# Variants of a minibinder against an ArsR-family regulator

The target was a DNA-binding transcriptional regulator of the ArsR family.

Target sequence: MCKASNMQNISIDTLFELSEFFKFFGDTTRIRVIHLLLSGEMSVSAIAEKLNLEQSVVSHQLRILRTANLVKPTRDGRKIYYALDDEHIGEIFNTGLAHILHKKKA

Starting binder sequence: SIIDRLKALYAKFKAAVASGSPEARALFEEFIALHDQGFDVFFANGRAYKTFKGSPAEKRRFDDFIDELEDILVDSSDFIDDYEARLKALQ

Nothing here was measured; every structure and every effect on binding was predicted.

## Step 1: E70W

With E70W, binding was expected to decrease relative to the starting design, which remained the template. On the binder's helix 3, E70 had formed a salt bridge with target R66 while hydrogen bonding to and resting against target Y82. The variant could not be placed reliably, but a bulky, neutral indole was presumably a poor substitute for that carboxylate.

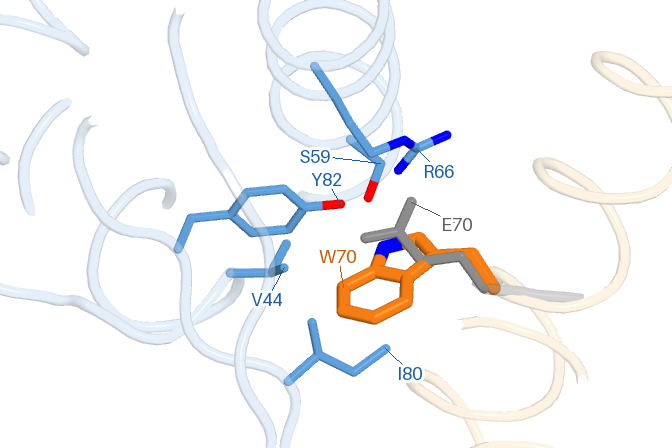
E70W laid onto the template's pose, with the old side chain gray, the new one orange, and target V44, S59, R66, I80 and Y82 blue. The close-ups each come from a single predicted structure, whose polar contacts are dashed; only those that persist from model to model count as bonds in the text.

## Step 2: D36E and F39G

D36E with F39G gave a far poorer predicted binder than the template. On helix 2, D36 had paired with target R75, and F39 had lain against target R75, R78, K79 and I80. No trustworthy pose emerged. Glutamate kept the charge, so losing the ring to a helix-weakening glycine seemed the likelier cause, although the mutations were not separated.

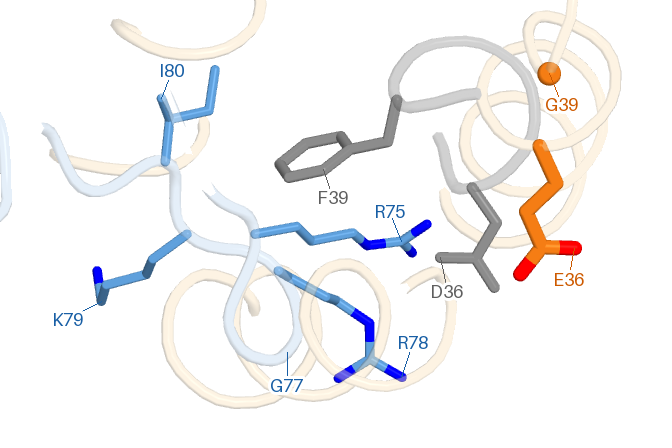
F39G and D36E laid onto the template's pose, beside target R75, G77, R78, K79 and I80.

## Step 3: F39P and E70L

In the prediction, F39P with E70L looked like a large downgrade, and the template stood. The binding mode was uncertain. Proline probably distorted helix 2, while leucine could not reproduce E70's polar bonds to target R66 and Y82; either or both could have been responsible.

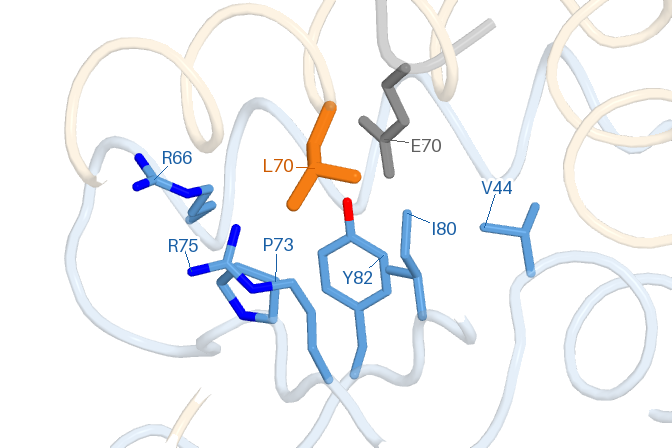
E70L with target V44, R66, P73, R75, I80 and Y82.

## Step 4: D63Q and I80L

Together, binder mutations D63Q and I80L helped computed binding, and this variant became the template. Both lay on helix 3. D63 had only grazed target R63, whereas the longer, neutral glutamine settled against target T67, which binder Y49 no longer touched. L80 leaned on target R78 as the isoleucine had. The new T67 contact was a plausible contributor, but neither mutation could be credited alone.

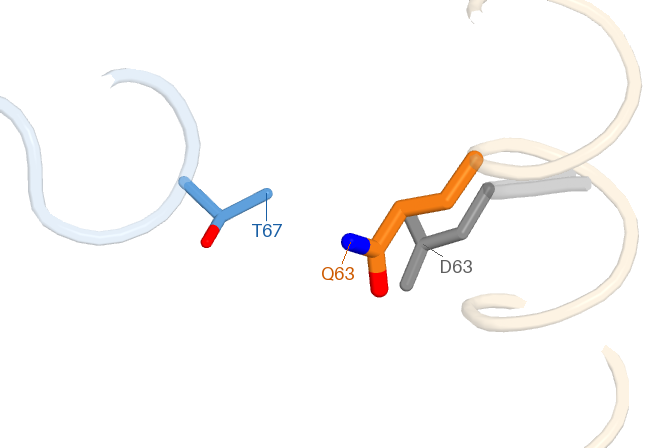
D63Q beside target T67.

## Step 5: F43W

The predicted verdict on F43W was that binding worsened, so phenylalanine stayed. From helix 2, F43 had covered P73, T74 and R75 on a target strand. The larger indole may not have fitted among its neighbours in this template, though there was no dependable pose to confirm that.

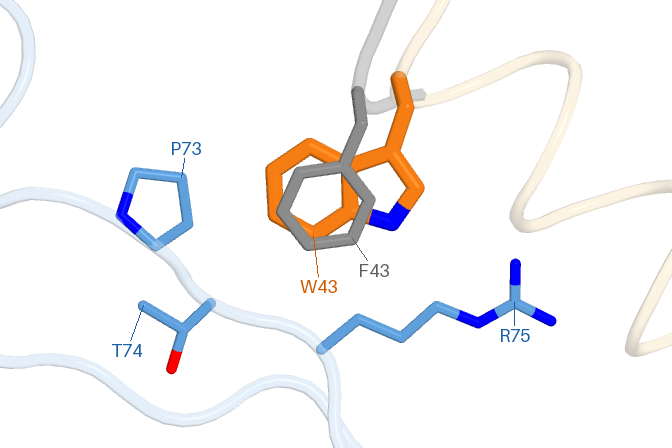
F43W with target P73, T74 and R75.

## Step 6: E70N

The E70N variant was modelled as a weaker binder than the template and was dropped. The salt bridge to target R66 and hydrogen bond to Y82 gave way to glancing contacts with target R66, I80 and Y82. Polarity apparently was not enough without glutamate's charge and reach.

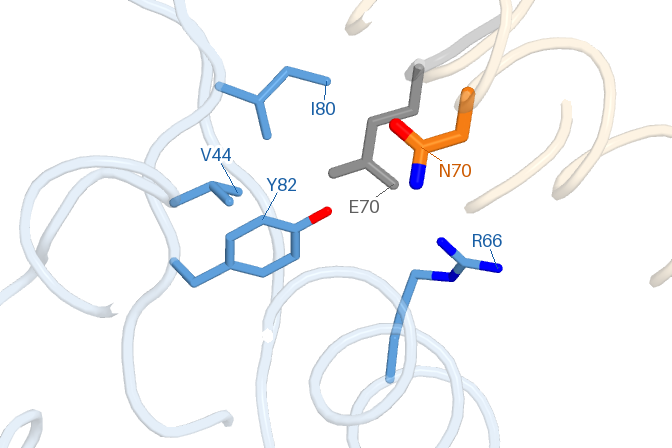
E70N among target V44, R66, I80 and Y82.

## Step 7: F43Q and D81R

With F43Q and D81R, binding was expected to fall, and neither was kept. Q43 merely brushed target P73, giving up the ring's coverage of the strand. On helix 3, D81 had bridged to target R78 and K79; arginine instead hydrogen bonded to target S45 and lay against K79, bringing like charges together. Binder D78 also lost its bridge to K79. Both lost packing and repulsion probably contributed.

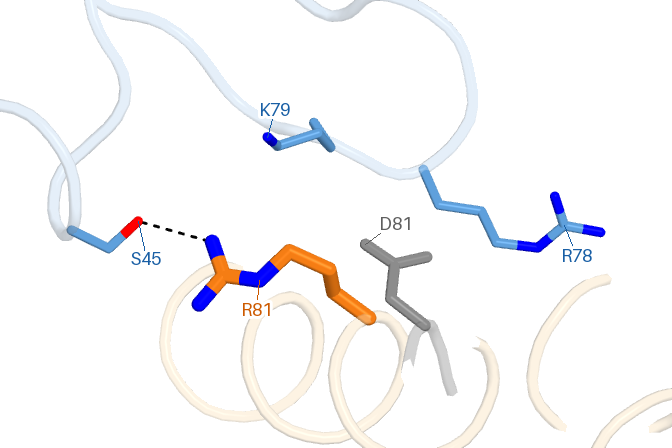
D81R with target S45, R78 and K79.

## Step 8: F39L

F39L gave a better predicted binder and became the new template. Leucine kept the ring's contacts with target R75, R78 and I80, and binder F43 now reached target I80 too. The smaller hydrophobic side chain may have let its neighbour, one helical turn away, settle closer.

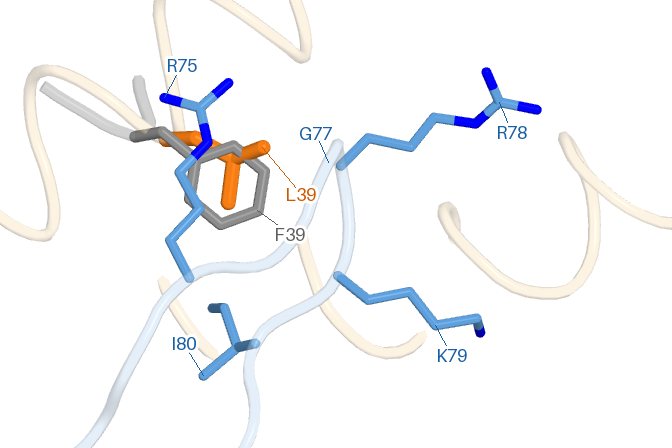
F39L with target R75, G77, R78, K79 and I80.

## Step 9: E70I

When modelled, E70I looked like a downgrade, leaving the template unchanged. Here E70 had bridged to both target R63 and R66 and hydrogen bonded to Y82. Isoleucine offered only packing against target I80, which binder L73 ceased to touch. A nonpolar contact seemed poor compensation for that charged network.

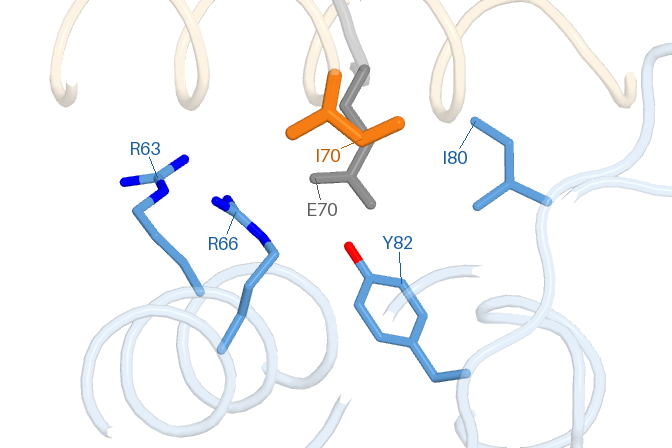
E70I with target R63, R66, I80 and Y82.

## Step 10: L39Y and F42Y

The pair L39Y and F42Y hurt predicted binding and was set aside. Y39 retained contact with target R75, R78 and I80 and added a hydrogen bond to the R78 backbone; Y42, also on helix 2, still met target P73 and I80. Elsewhere, gains such as binder K50 pairing with target D85 came with losses, including D40's bridge to target R75 and F43's contact with target I80. Crowding was possible, but these mixed changes gave no clear explanation.

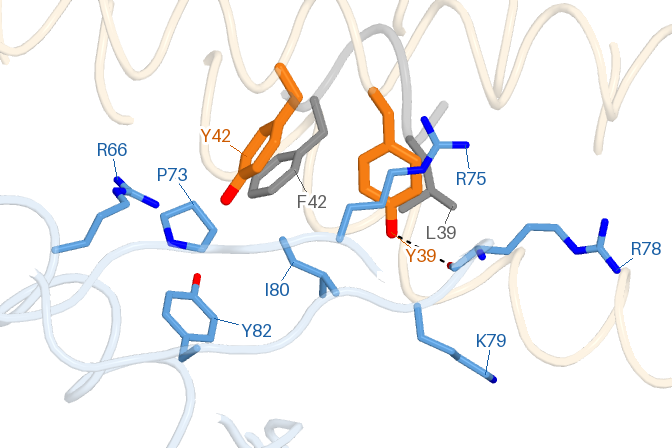
L39Y and F42Y with target R66, P73, R75, R78, K79, I80 and Y82.

## Step 11: E70M and S77Q

For E70M with S77Q, computed binding worsened, and the template held. Methionine touched target S59 and Y82 but made none of glutamate's salt bridges. Further along helix 3, Q77 rested on target K79, which serine had scarcely reached, while binder D78 lost its bridge to that lysine. The added packing apparently did not repay the lost charge pairs.

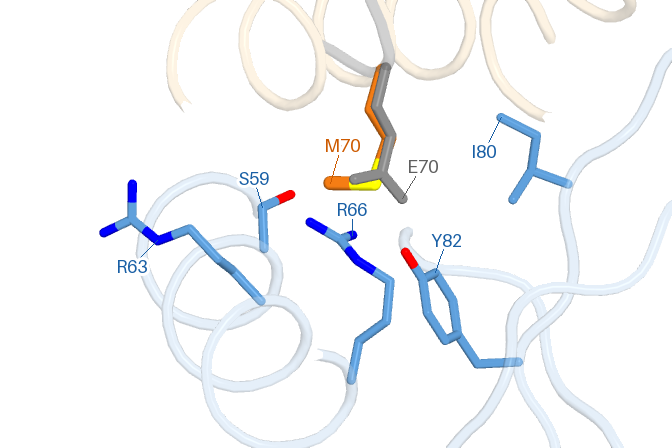
E70M with target S59, R63, R66, I80 and Y82.

## Step 12: L39W and E70D

The variant carrying L39W and E70D was predicted to bind far more weakly than the template and was discarded. Tryptophan touched target R75 and I80 but lost R78. Aspartate, one methylene shorter than glutamate, held target R66 but lost R63 and Y82. Excess bulk at 39 and insufficient reach at 70 could both have mattered.

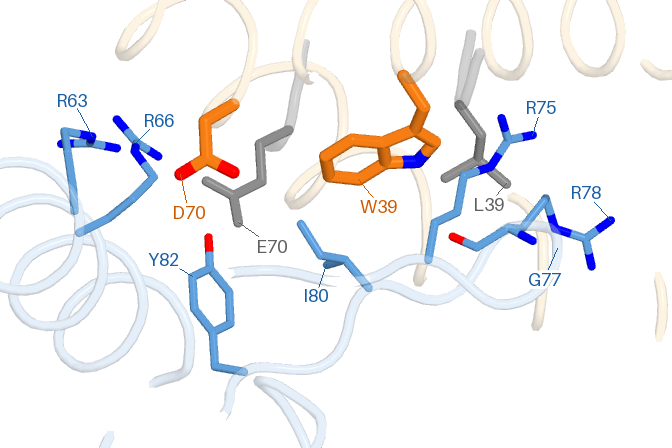
L39W and E70D with target R63, R66, R75, R78, I80 and Y82.

## Step 13: I32G

With I32G, binding was expected to stay about level, and the template kept isoleucine. This helix 2 side chain had touched target R78, whereas glycine made no consistent contact. Binder D81 gained packing against R78, while Q63 and D67 lost polar links to target T67 and R63, respectively. The I32 contact seemed dispensable.

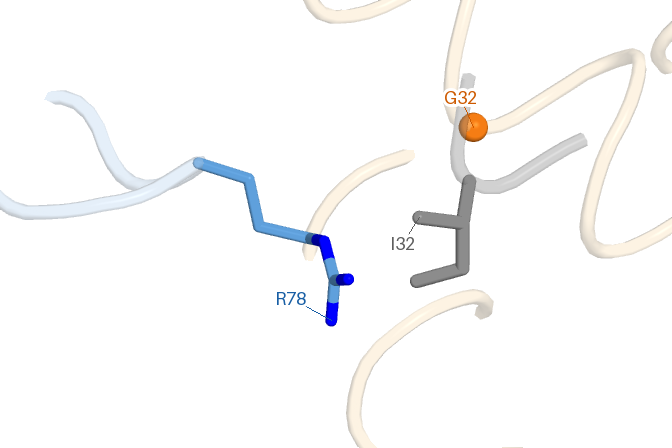
I32G beside target R78.

## Step 14: L39G and E84D

L39G with E84D made a much poorer predicted binder and was not carried forward. Glycine removed the side chain that had met target R75, R78 and I80, and aspartate shortened a helix 3 residue that had paired with target R78. No reliable pose was available, but the resemblance to step 2 cast suspicion on the glycine.

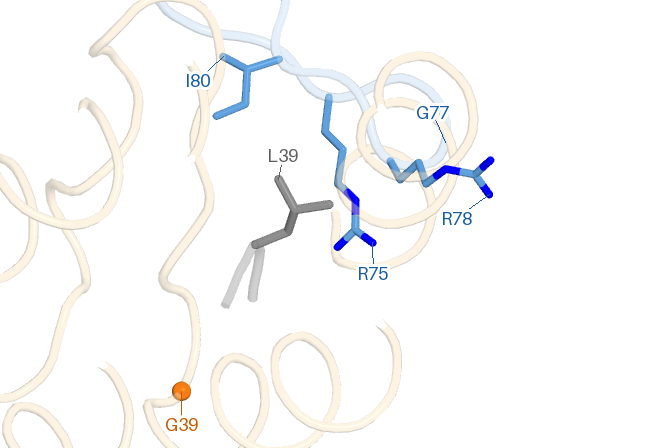
L39G laid onto the template's pose, with target R75, G77, R78 and I80.

## Step 15: I32Q and L80Y

In the calculation, I32Q with L80Y looked like a wash, so the template stayed. Both new side chains lay against target R78, like their predecessors, although binder H35 lost its contact there and Q63 its hydrogen bond to target T67. That flexible loop arginine appeared to accept varied partners at these positions.

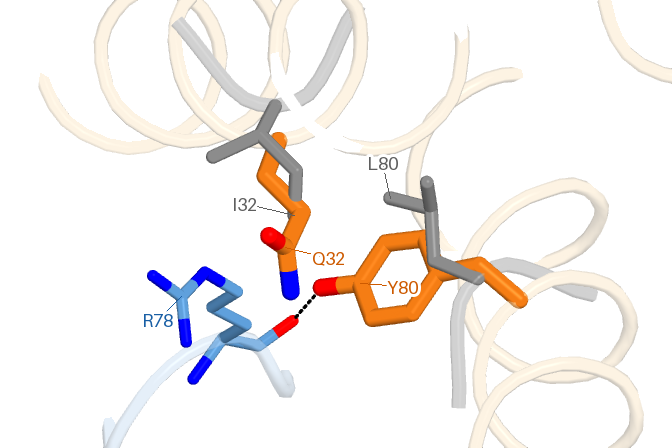
L80Y and I32Q around target R78.

## Step 16: F43W

On the current template, F43W left predicted binding about steady and was not adopted. Like phenylalanine, tryptophan covered target P73, T74, R75 and I80. Binder D78 gained a hydrogen bond to target S45, while D36 and L39 lost their hold on target R75. Only F39L distinguished this template from that of step 5, suggesting that the smaller neighbour made room for the indole.

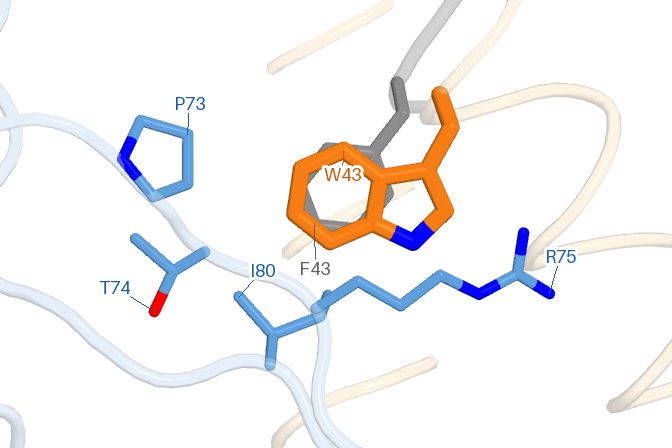
F43W with target P73, T74, R75 and I80.

## Step 17: G46V

The G46V variant was predicted to be a stronger binder and became the template. On helix 2, glycine had made no lasting contact, whereas valine reached target P73, extending the hydrophobic patch formed by binder F42 and F43. That added packing was the likely benefit. Binder H35 also gained a hydrogen bond to the backbone of target R78, while I32 lost touch with that residue.

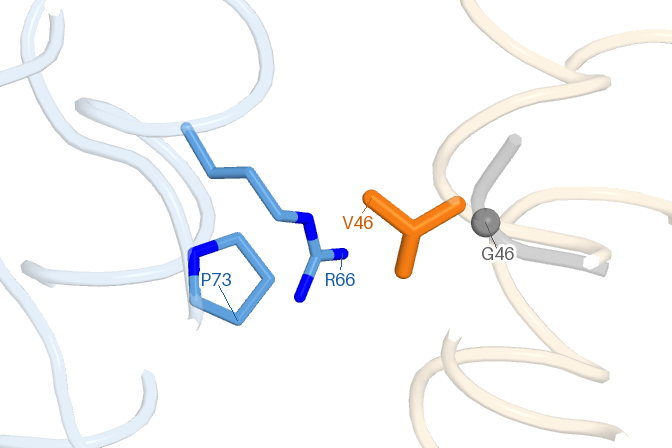
G46V with target R66 and P73.

## The best design and what the predictions favored

The best design carried D63Q, I80L, F39L and G46V. It had a confidently modelled interface and was predicted to bind far better than the start.

Final binder sequence: SIIDRLKALYAKFKAAVASGSPEARALFEEFIALHDQGLDVFFANVRAYKTFKGSPAEKRRFQDFIDELEDILVDSSDFLDDYEARLKALQ

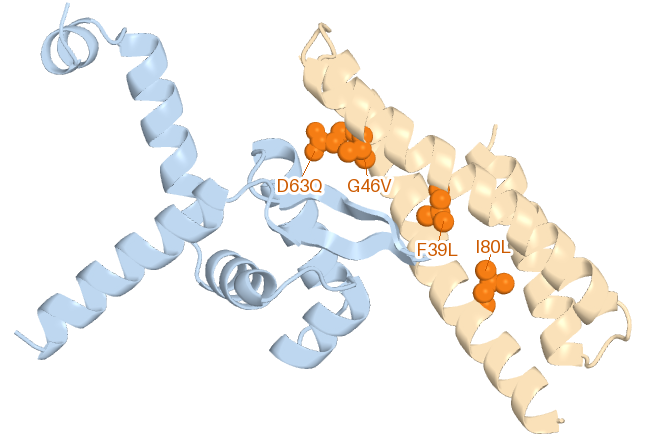
The whole final complex, with the target pale blue, the binder pale orange, and side chains that differ from the start as orange spheres.

The predictions favored a hydrophobic patch on helix 2, with binder L39, F42, F43 and V46 covering the target surface around P73, R75 and I80. Leucine did best at 39, and a small hydrophobic side chain beat glycine at 46. Position 43 suited phenylalanine, with tryptophan tolerated only alongside L39.

Around that patch, the favored designs met the target's basic residues with acids. Binder D36 and D40 paired with target R75; D67, E70 and D71 with the target's R63 and R66 patch; and D78, D81 and E84 with its R78 and K79 patch. Of these acids, only E70 was varied alone, and it appeared to need both glutamate's charge and its length. Binder Q63 and L80 helped as a pair, although position 80, like 32, seemed permissive.

The predictions argued against replacing E70 and, with the caution that these mutations came in pairs, against glycine, proline or oversized rings at 39, glutamine at 43, and a positive charge at 81 beside target K79.